The target was a DsbA family protein from Streptomyces.

Target sequence: MSDSTTARPVVLDVWCELQCPDCRSSLDDLRALRERYGDRLELRLRHFPLEKHAYAFAAAQAAEEAAEQGQGWPYTEAVLAHVGRLGREGEAFLVETARELGLDAEEFDTALIDGRHILIVDADQAEGKAIGVTGTPTYVVGGERLDGGKSQEGLRARVEEIVDRLLAEQSSGAA

Starting minibinder, 64 residues: MDREKMERGREFWVEYFREQVGEGNPELEKFIEDFEREVESVEASQRSRVIYPYLKIFKKEFLQ

Computed backbone of the complex, before any changes:
């Protein structure tokens, strides 16, 4: 279906933090979007850690390390699936989740200790604020910001509408 | 817990702060002293929770 020489993936920025129950609630929609579009859609995790959540900054760094090791989204989904454990167990849960996914847990633990990803997380948060992100999850696709906070009803359909339009524009040469 | 890993994080951030501002700034050196004391006062697993607030303070006081 996809033609890699004439099509670029549409980017869906997902502004998220991994201790957020609303981000957990978005997982089914994100999986459905990934299944529908395959490699024509790139889901990009954008960090927006909330100060009220004790482990949000650690989890954002953890997701970046997992991405560096090639499993950013599988890791993010695994942490969100057990968001209550993150709050109770903290960084030990983050490292154990990496180990369960077969990541290099020792390098993972080092990354959380030395703060190597803090600058990336800080830059994401600053950009999120600059474009008007005030809560999580927030989707950005095709220049539109879509707030998925308390209610995600209709949100996936709107994303699909935008993505379908952008992909159609690429096929006609209008993009 | 690998002590070399713990020291690498502190040294990285001290170097980062100095590179952004330059040497010989007494206010920066006091900031660095406070930073190092706070990082040493917590367990290694909690150091990112100290580092990020200090980065926010650093940006406000030295980079604006």
């Amino acid at each position: 279906m996809s033609d890699s020489t004439t099509a670029r993936p549409v980017v869906l920025d997902v502004w998220c933090e991994l201790q957020c129950p609303d981000c957990r609630s978005s997982l089914d929609d994100l999986r459905a979007l990934r299944e529908r579009y395959g490699d024509r859609l790139e889901l990009r995790l954008r960090h927006f850690p909330l100060e009220k959540h004790a482990y949000a900054f650690a989890a954002a760094q953890a997701a970046e390390e997992a991405a560096e090791q090639g499993q950013g989204w599988p890791y993010t989904e695994a942490v969100l699936a057990h968001v209550g454990r993150l709050g109770r167990e903290g960084e030990a849960f983050l490292v154990e989740t990496a180990r369960e996914l077969g990541l290099d847990a020792e390098e993972f633990d080092t990354a959380l200790i030395d703060g190597r990803h803090i600058l990336i997380v800080d830059a994401d948060q600053a950009e999120g604020k600059a474009i008007g992100v005030t809560g999580t999850p927030t989707y950005v696709v095709g220049g539109e910001r879509l707030d998925g906070g308390k209610s995600q009803e209709g949100l996936r359909a709107r994303v699909e509408e935008i993505v379908d339009r952008l992909l159609a524009e690429q096929s006609s040469g209008a993009a | 817990m690998d002590r070399e890993k713990m020291e690498r994080g502190r040294e990285f951030w001290v170097e980062y702060f100095r590179e952004q501002v330059g040497e010989g700034n007494p206010e920066l050196e006091k900031f660095i002293e406070d930073f190092e004391r706070e990082v040493e006062s917590v367990e290694a697993s909690q150091r990112s929770r100290v580092i990020y607030p200090y980065l926010k303070i650093f940006k406000k006081e030295f980079l604006q």

All structures and effects on binding described here were computed predictions, not laboratory measurements.

The first variant, p.Arg8Ala in binder helix 1, ranked about level with the starting design and was not kept. Arg8 had sat near the target's like-charged Arg116, whereas alanine made no lasting contact. Removing that possible repulsion brought no evident benefit.

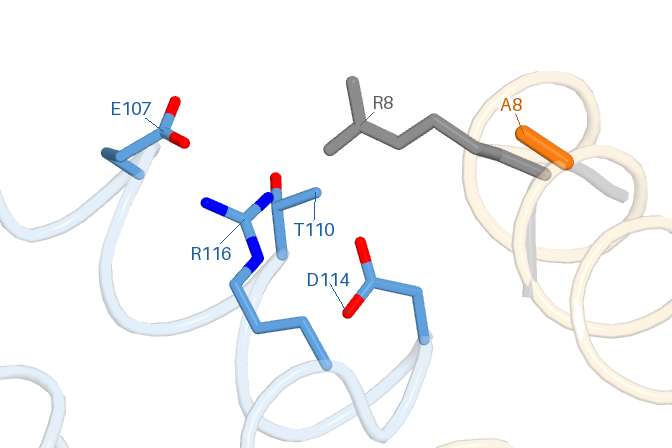
Close-up of p.Arg8Ala, with the old side chain gray, the new one orange, and target Glu107, Thr110, Asp114 and Arg116 blue. Here and below, any dashes link polar atoms that lie close in one sampled model; the discussion ignores those that don't recur across predictions.

In helix 3, p.Lys56Asn was predicted to be tolerated, without displacing the starting design. A salt bridge to target Glu51 gave way to a glancing contact with target Asp122, and binder Phe12 came against target Leu119. The bridge appeared dispensable.

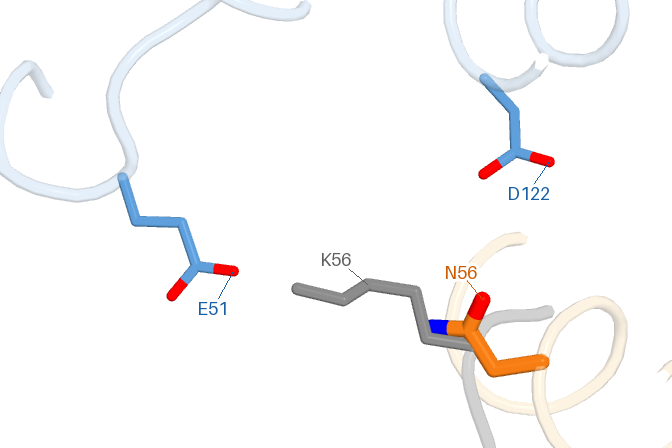
The edit p.Lys56Asn, with target Glu51 and Asp122.

The helix 3 edit p.Leu55Tyr ranked better and was carried forward. Leucine had rested against target Leu119 and Asp122. Tyrosine kept both contacts, reached target Ile118 and hydrogen-bonded to Asp122, although binder Tyr52 lost its packing against Asp122 and its hydrogen bond to target Gln125. A ring tipped with a hydroxyl plausibly suited this hydrophobic patch with an acidic edge.

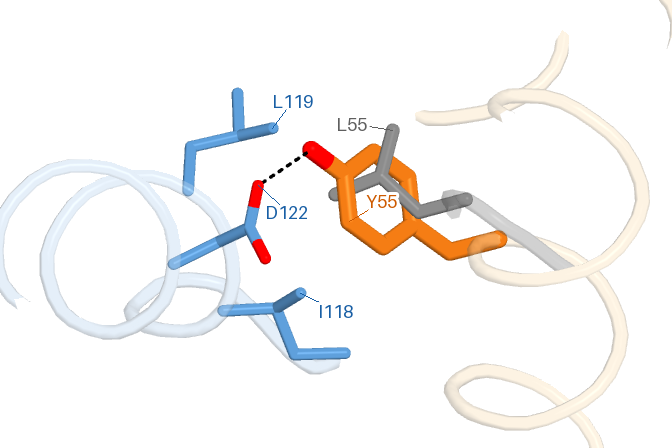
The edit p.Leu55Tyr, with target Ile118, Leu119 and Asp122.

Also in helix 3, p.Ile51Met scored far above the best design so far and was retained. Isoleucine had touched target Asp114 and Ile118, while methionine touched only Asp114. In helix 1, however, binder Met6 now met target Ile113, and binder Phe12 met target Leu119. The flexible, unbranched side chain may have let that helix settle closer.

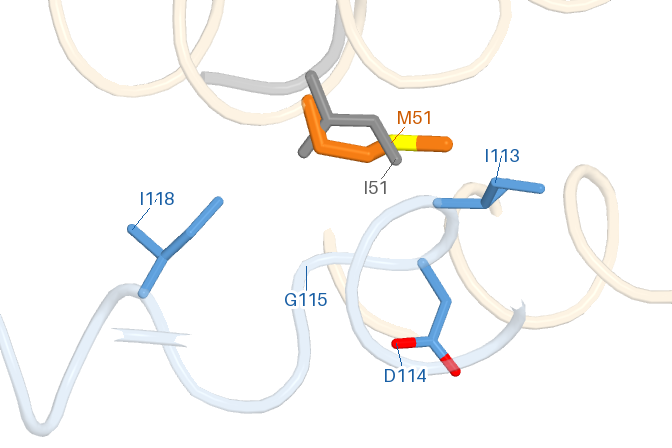
The edit p.Ile51Met, with target Ile113, Asp114, Gly115 and Ile118.

Together, p.Phe12Met in helix 1 and p.Ser48His in the loop before helix 3 were predicted to boost binding, and both were kept. Residue 12 switched from target Leu119 to Arg116. Where serine had hydrogen-bonded to target Glu91, the larger histidine lay against target Glu91, Leu112 and Ile113 and hydrogen-bonded to Asp109. Binder Arg49 also gained a salt bridge to Glu91 and a hydrogen bond to the target's Tyr55. Neither edit could be credited alone.

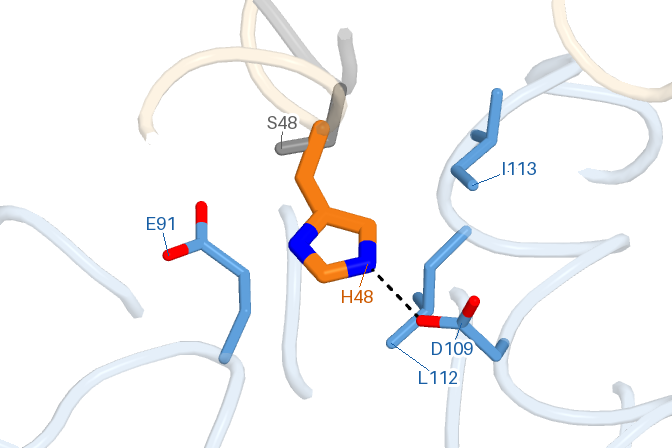
The edit p.Ser48His, with target Glu91, Asp109, Leu112 and Ile113.

A variant pairing p.Arg47Gly in that loop with p.Lys56Phe in helix 3 ranked far worse. Glycine gave up arginine's salt bridge to target Asp109 and its packing against target Ile113, while position 56 had no stable partner before or after. Binder His48 also let go of Asp109 and Ile113, and binder Arg49 lost its bridge to target Glu91. New contacts from binder Lys5 and Lys59 evidently did not compensate.

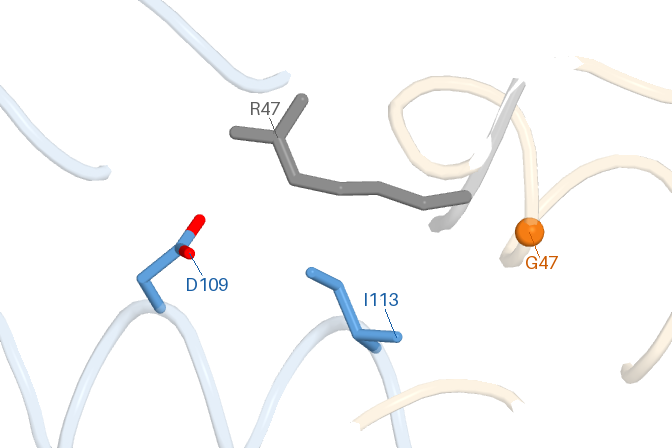
The edit p.Arg47Gly, with target Asp109 and Ile113.

On its own, p.Arg47Gly scored far below the best design so far, so this edit sufficed for a large loss. Glycine only grazed target Ile113, the bridge to target Asp109 vanished, and binder His48 parted from target Asp109, Leu112 and Ile113. Arg47 seemed to help hold its neighbor in place.

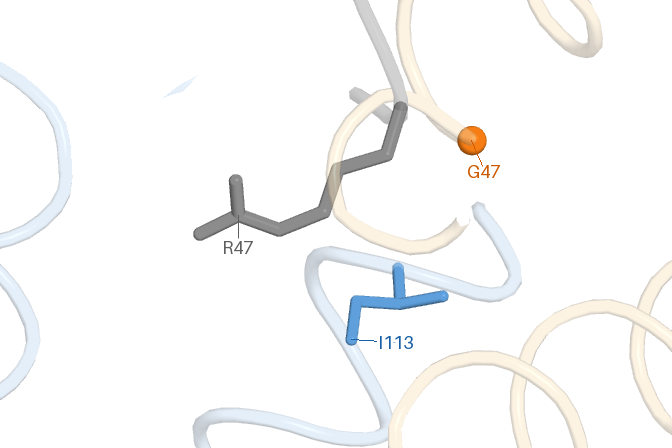
The edit p.Arg47Gly beside target Ile113, with the old binder laid onto the new pose.

The loop edit p.Glu23Ala left the ranking essentially unchanged and was not adopted. Neither side chain engaged the target consistently, which probably explained the indifference.

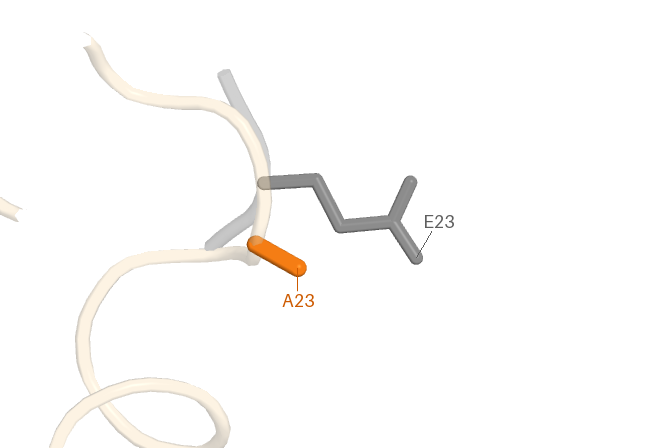
The edit p.Glu23Ala, with no target residue near enough to draw.

In helix 1, p.Lys5Arg was predicted to diminish binding. Arginine preserved lysine's salt bridges to target Glu106 and Asp109 and its packing against target Thr110 and Ile113, and it added a hydrogen bond to Thr110. The contacts did not explain the decline.

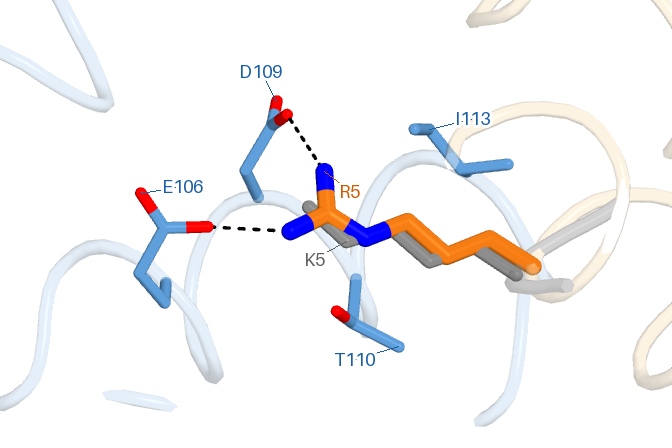
The edit p.Lys5Arg, with target Glu106, Asp109, Thr110 and Ile113.

The loop variant p.Arg47Asn ranked worse. The shorter, neutral asparagine kept neither the bridge to target Asp109 nor the contact with target Ile113. Binder His48 also lost its packing against target Glu91 and Leu112 and its hydrogen bond to Asp109. Polarity alone apparently could not replace arginine's reach and charge.

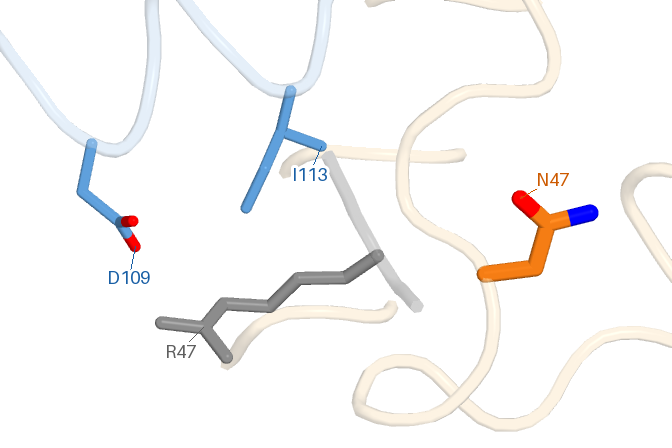
The edit p.Arg47Asn, with target Asp109 and Ile113.

One position along, p.His48Glu was predicted to be highly damaging. Glutamate held none of histidine's contacts with target Glu91, Asp109, Leu112 and Ile113, and binder Arg49 lost its hydrogen bond to target Tyr55. The two acidic target residues probably repelled the new carboxylate.

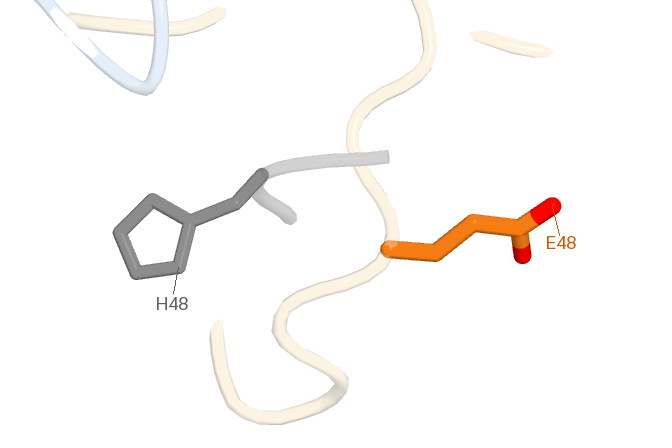
The edit p.His48Glu, with the old binder laid onto the new pose and no target residue near enough to draw.

With p.Met12Asn in helix 1, the design was predicted to bind far worse. Methionine had leaned on target Arg116, but the variant could not be placed reliably on the target, leaving its contacts unknown. A short polar amide may have been a poor substitute for nonpolar bulk, which both phenylalanine and methionine had supplied.

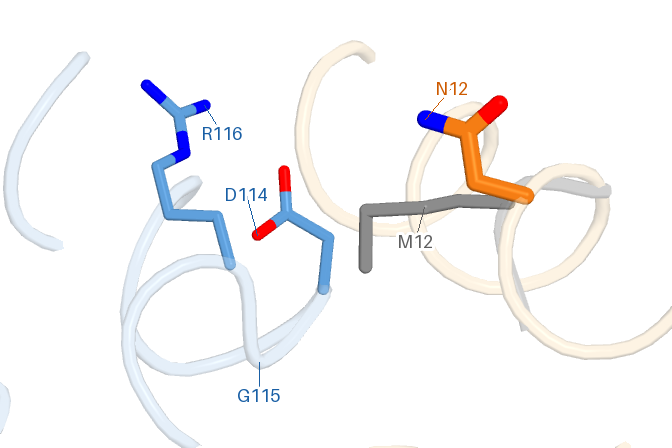
The p.Met12Asn variant laid onto the earlier design's pose, with target Asp114, Gly115 and Arg116.

Back in the loop, p.Arg47Val scored far below the best design so far. Valine still touched target Ile113 but could not pair with target Asp109. Binder His48 traded its contacts with target Asp109, Leu112 and Ile113 for packing against target Ala58 and a hydrogen bond to Glu91. Hydrophobic contact at position 47 thus seemed insufficient to keep the loop seated.

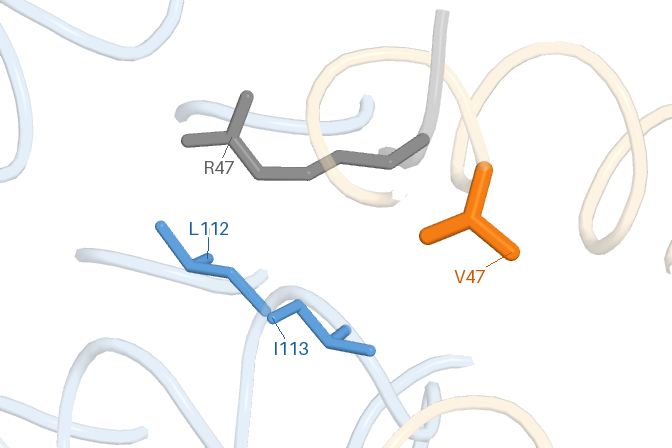
The edit p.Arg47Val beside target Leu112 and Ile113, with the old binder laid onto the new pose.

The adjacent loop edits p.Arg47Gly and p.His48Asn together ranked far worse. Glycine lost the bridge to target Asp109 and merely brushed target Ile113, while asparagine replaced histidine's contacts with a hydrogen bond to target Glu91. Binder Arg49 lost its bond to target Tyr55, and binder Met51 left target Asp114. Since p.Arg47Gly alone had been very costly, asparagine's share was unclear.

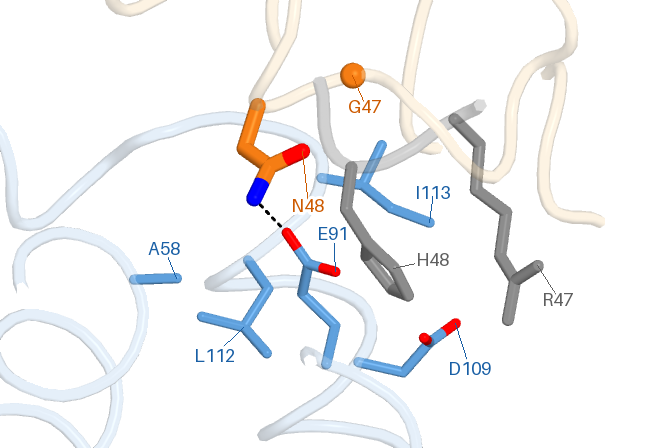
The edits p.Arg47Gly and p.His48Asn, with target Ala58, Glu91, Asp109, Leu112 and Ile113.

In helix 3, p.Met51Tyr was predicted to diminish binding sharply. Tyrosine lay against target Asp114 as methionine had, but binder Arg47 and His48 both lost their bonds to target Asp109, and His48 left target Leu112. The rigid ring may have displaced the loop, consistent with a site that suited pliable methionine better than branched isoleucine too.

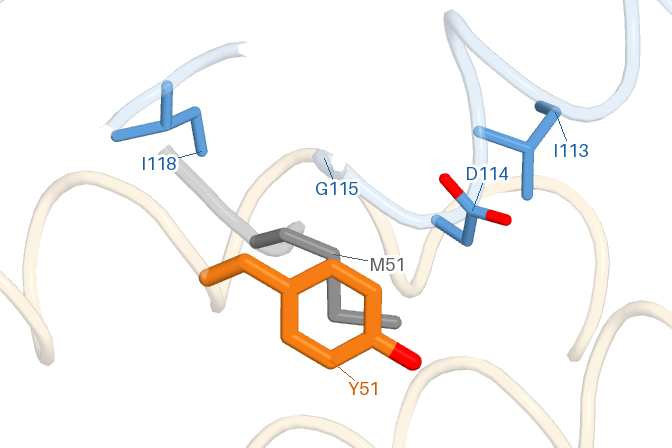
The edit p.Met51Tyr, with target Ile113, Asp114, Gly115 and Ile118.

Combining the loop edits p.Ala44Pro and p.His48Asn gave a variant that ranked far worse. Position 44 had no persistent target contact with either residue, and asparagine retained only target Glu91 among histidine's partners. Binder Arg49 lost its bridge to Glu91, and binder Met51 came away from target Asp114. The missing ring, proline's backbone constraint or both could have been responsible.

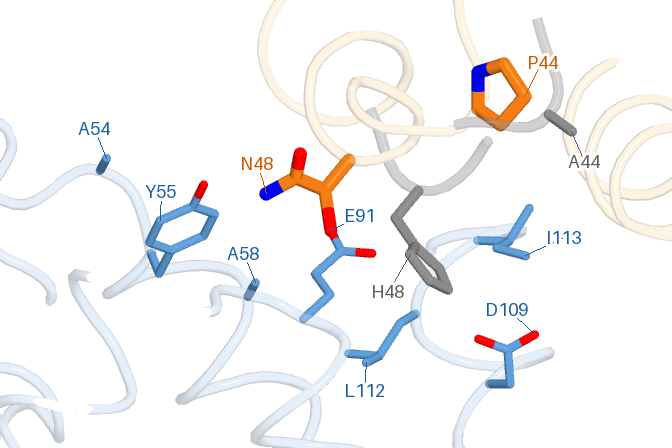
The edits p.Ala44Pro and p.His48Asn, with target Ala54, Tyr55, Ala58, Glu91, Asp109, Leu112 and Ile113.

The helix 3 reversion p.Tyr55Leu scored far below the best design so far. Leucine still met target Leu119 and Asp122 but lacked the contact with target Ile118 and the hydrogen bond to Asp122. The binder shifted: its Lys5 lost target Glu106, Asp109 and Thr110, its Met6 reached Thr110, and its Arg8 found target Glu68 and Arg116. This suggested that tyrosine helped fix the binder's orientation.

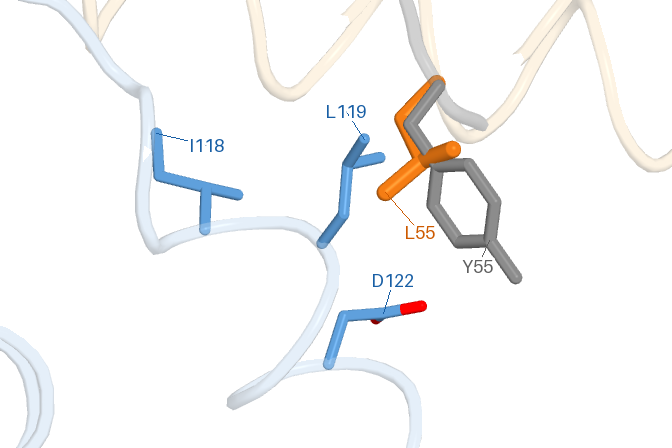
The edit p.Tyr55Leu beside target Ile118, Leu119 and Asp122, with the old binder laid onto the new pose.

The pairing of p.Asp2Arg in helix 1 with p.Ala44Pro in the loop was predicted to bind far worse. Asp2 had been close to target Asp109, so reversing its charge could in principle have relieved a repulsion. No dependable binding arrangement emerged, however, and the loss could not be traced to either edit.

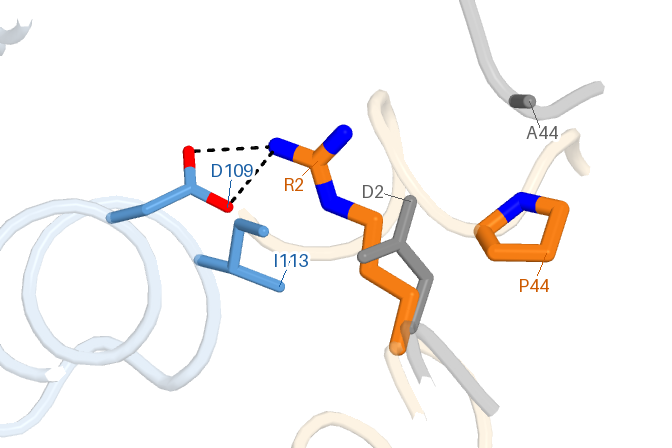
The edits p.Asp2Arg and p.Ala44Pro, with target Asp109 and Ile113.

The best design overall carried p.Phe12Met, p.Ser48His, p.Ile51Met and p.Leu55Tyr. It ranked far better than the start, and its interface was predicted with confidence.

Final sequence: MDREKMERGREMWVEYFREQVGEGNPELEKFIEDFEREVESVEASQRHRVMYPYYKIFKKEFLQ

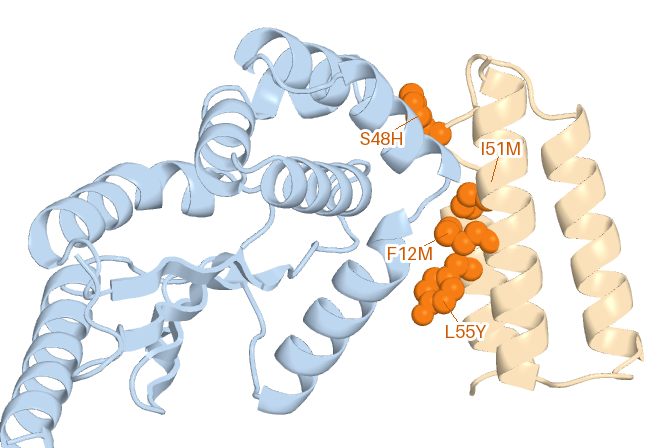
The whole final complex, with the target pale blue, the binder pale orange and the side chains that differ from the start as orange spheres.

The predictions favored a binder that covered the target's hydrophobic Leu112, Ile113, Ile118 and Leu119 while bonding to the surrounding acidic residues. In the binder's loop, that meant a long, positive Arg47 and a hydrogen-bonding His48 ring at target Asp109, with binder Arg49 bridging to target Glu91. In helix 3, it meant a flexible Met51 against target Asp114 and an aromatic Tyr55 bonded to target Asp122. Helix 1 fared better with a sizable nonpolar residue at position 12, and with lysine rather than arginine at position 5. Binder Trp13, Tyr16 and Tyr52 added cover over target Ile118 and Leu119, and binder Lys59 paired with target Asp122, though none of these was varied.

The predictions disfavored short, neutral residues at binder position 47, an acid at 48, a branched or aromatic side chain at 51, leucine at 55 and a small amide at 12. Proline at 44 and asparagine at 48 appeared only in paired edits, all of which ranked far worse, while removing the charge at 8, 23 or 56 alone made little predicted difference.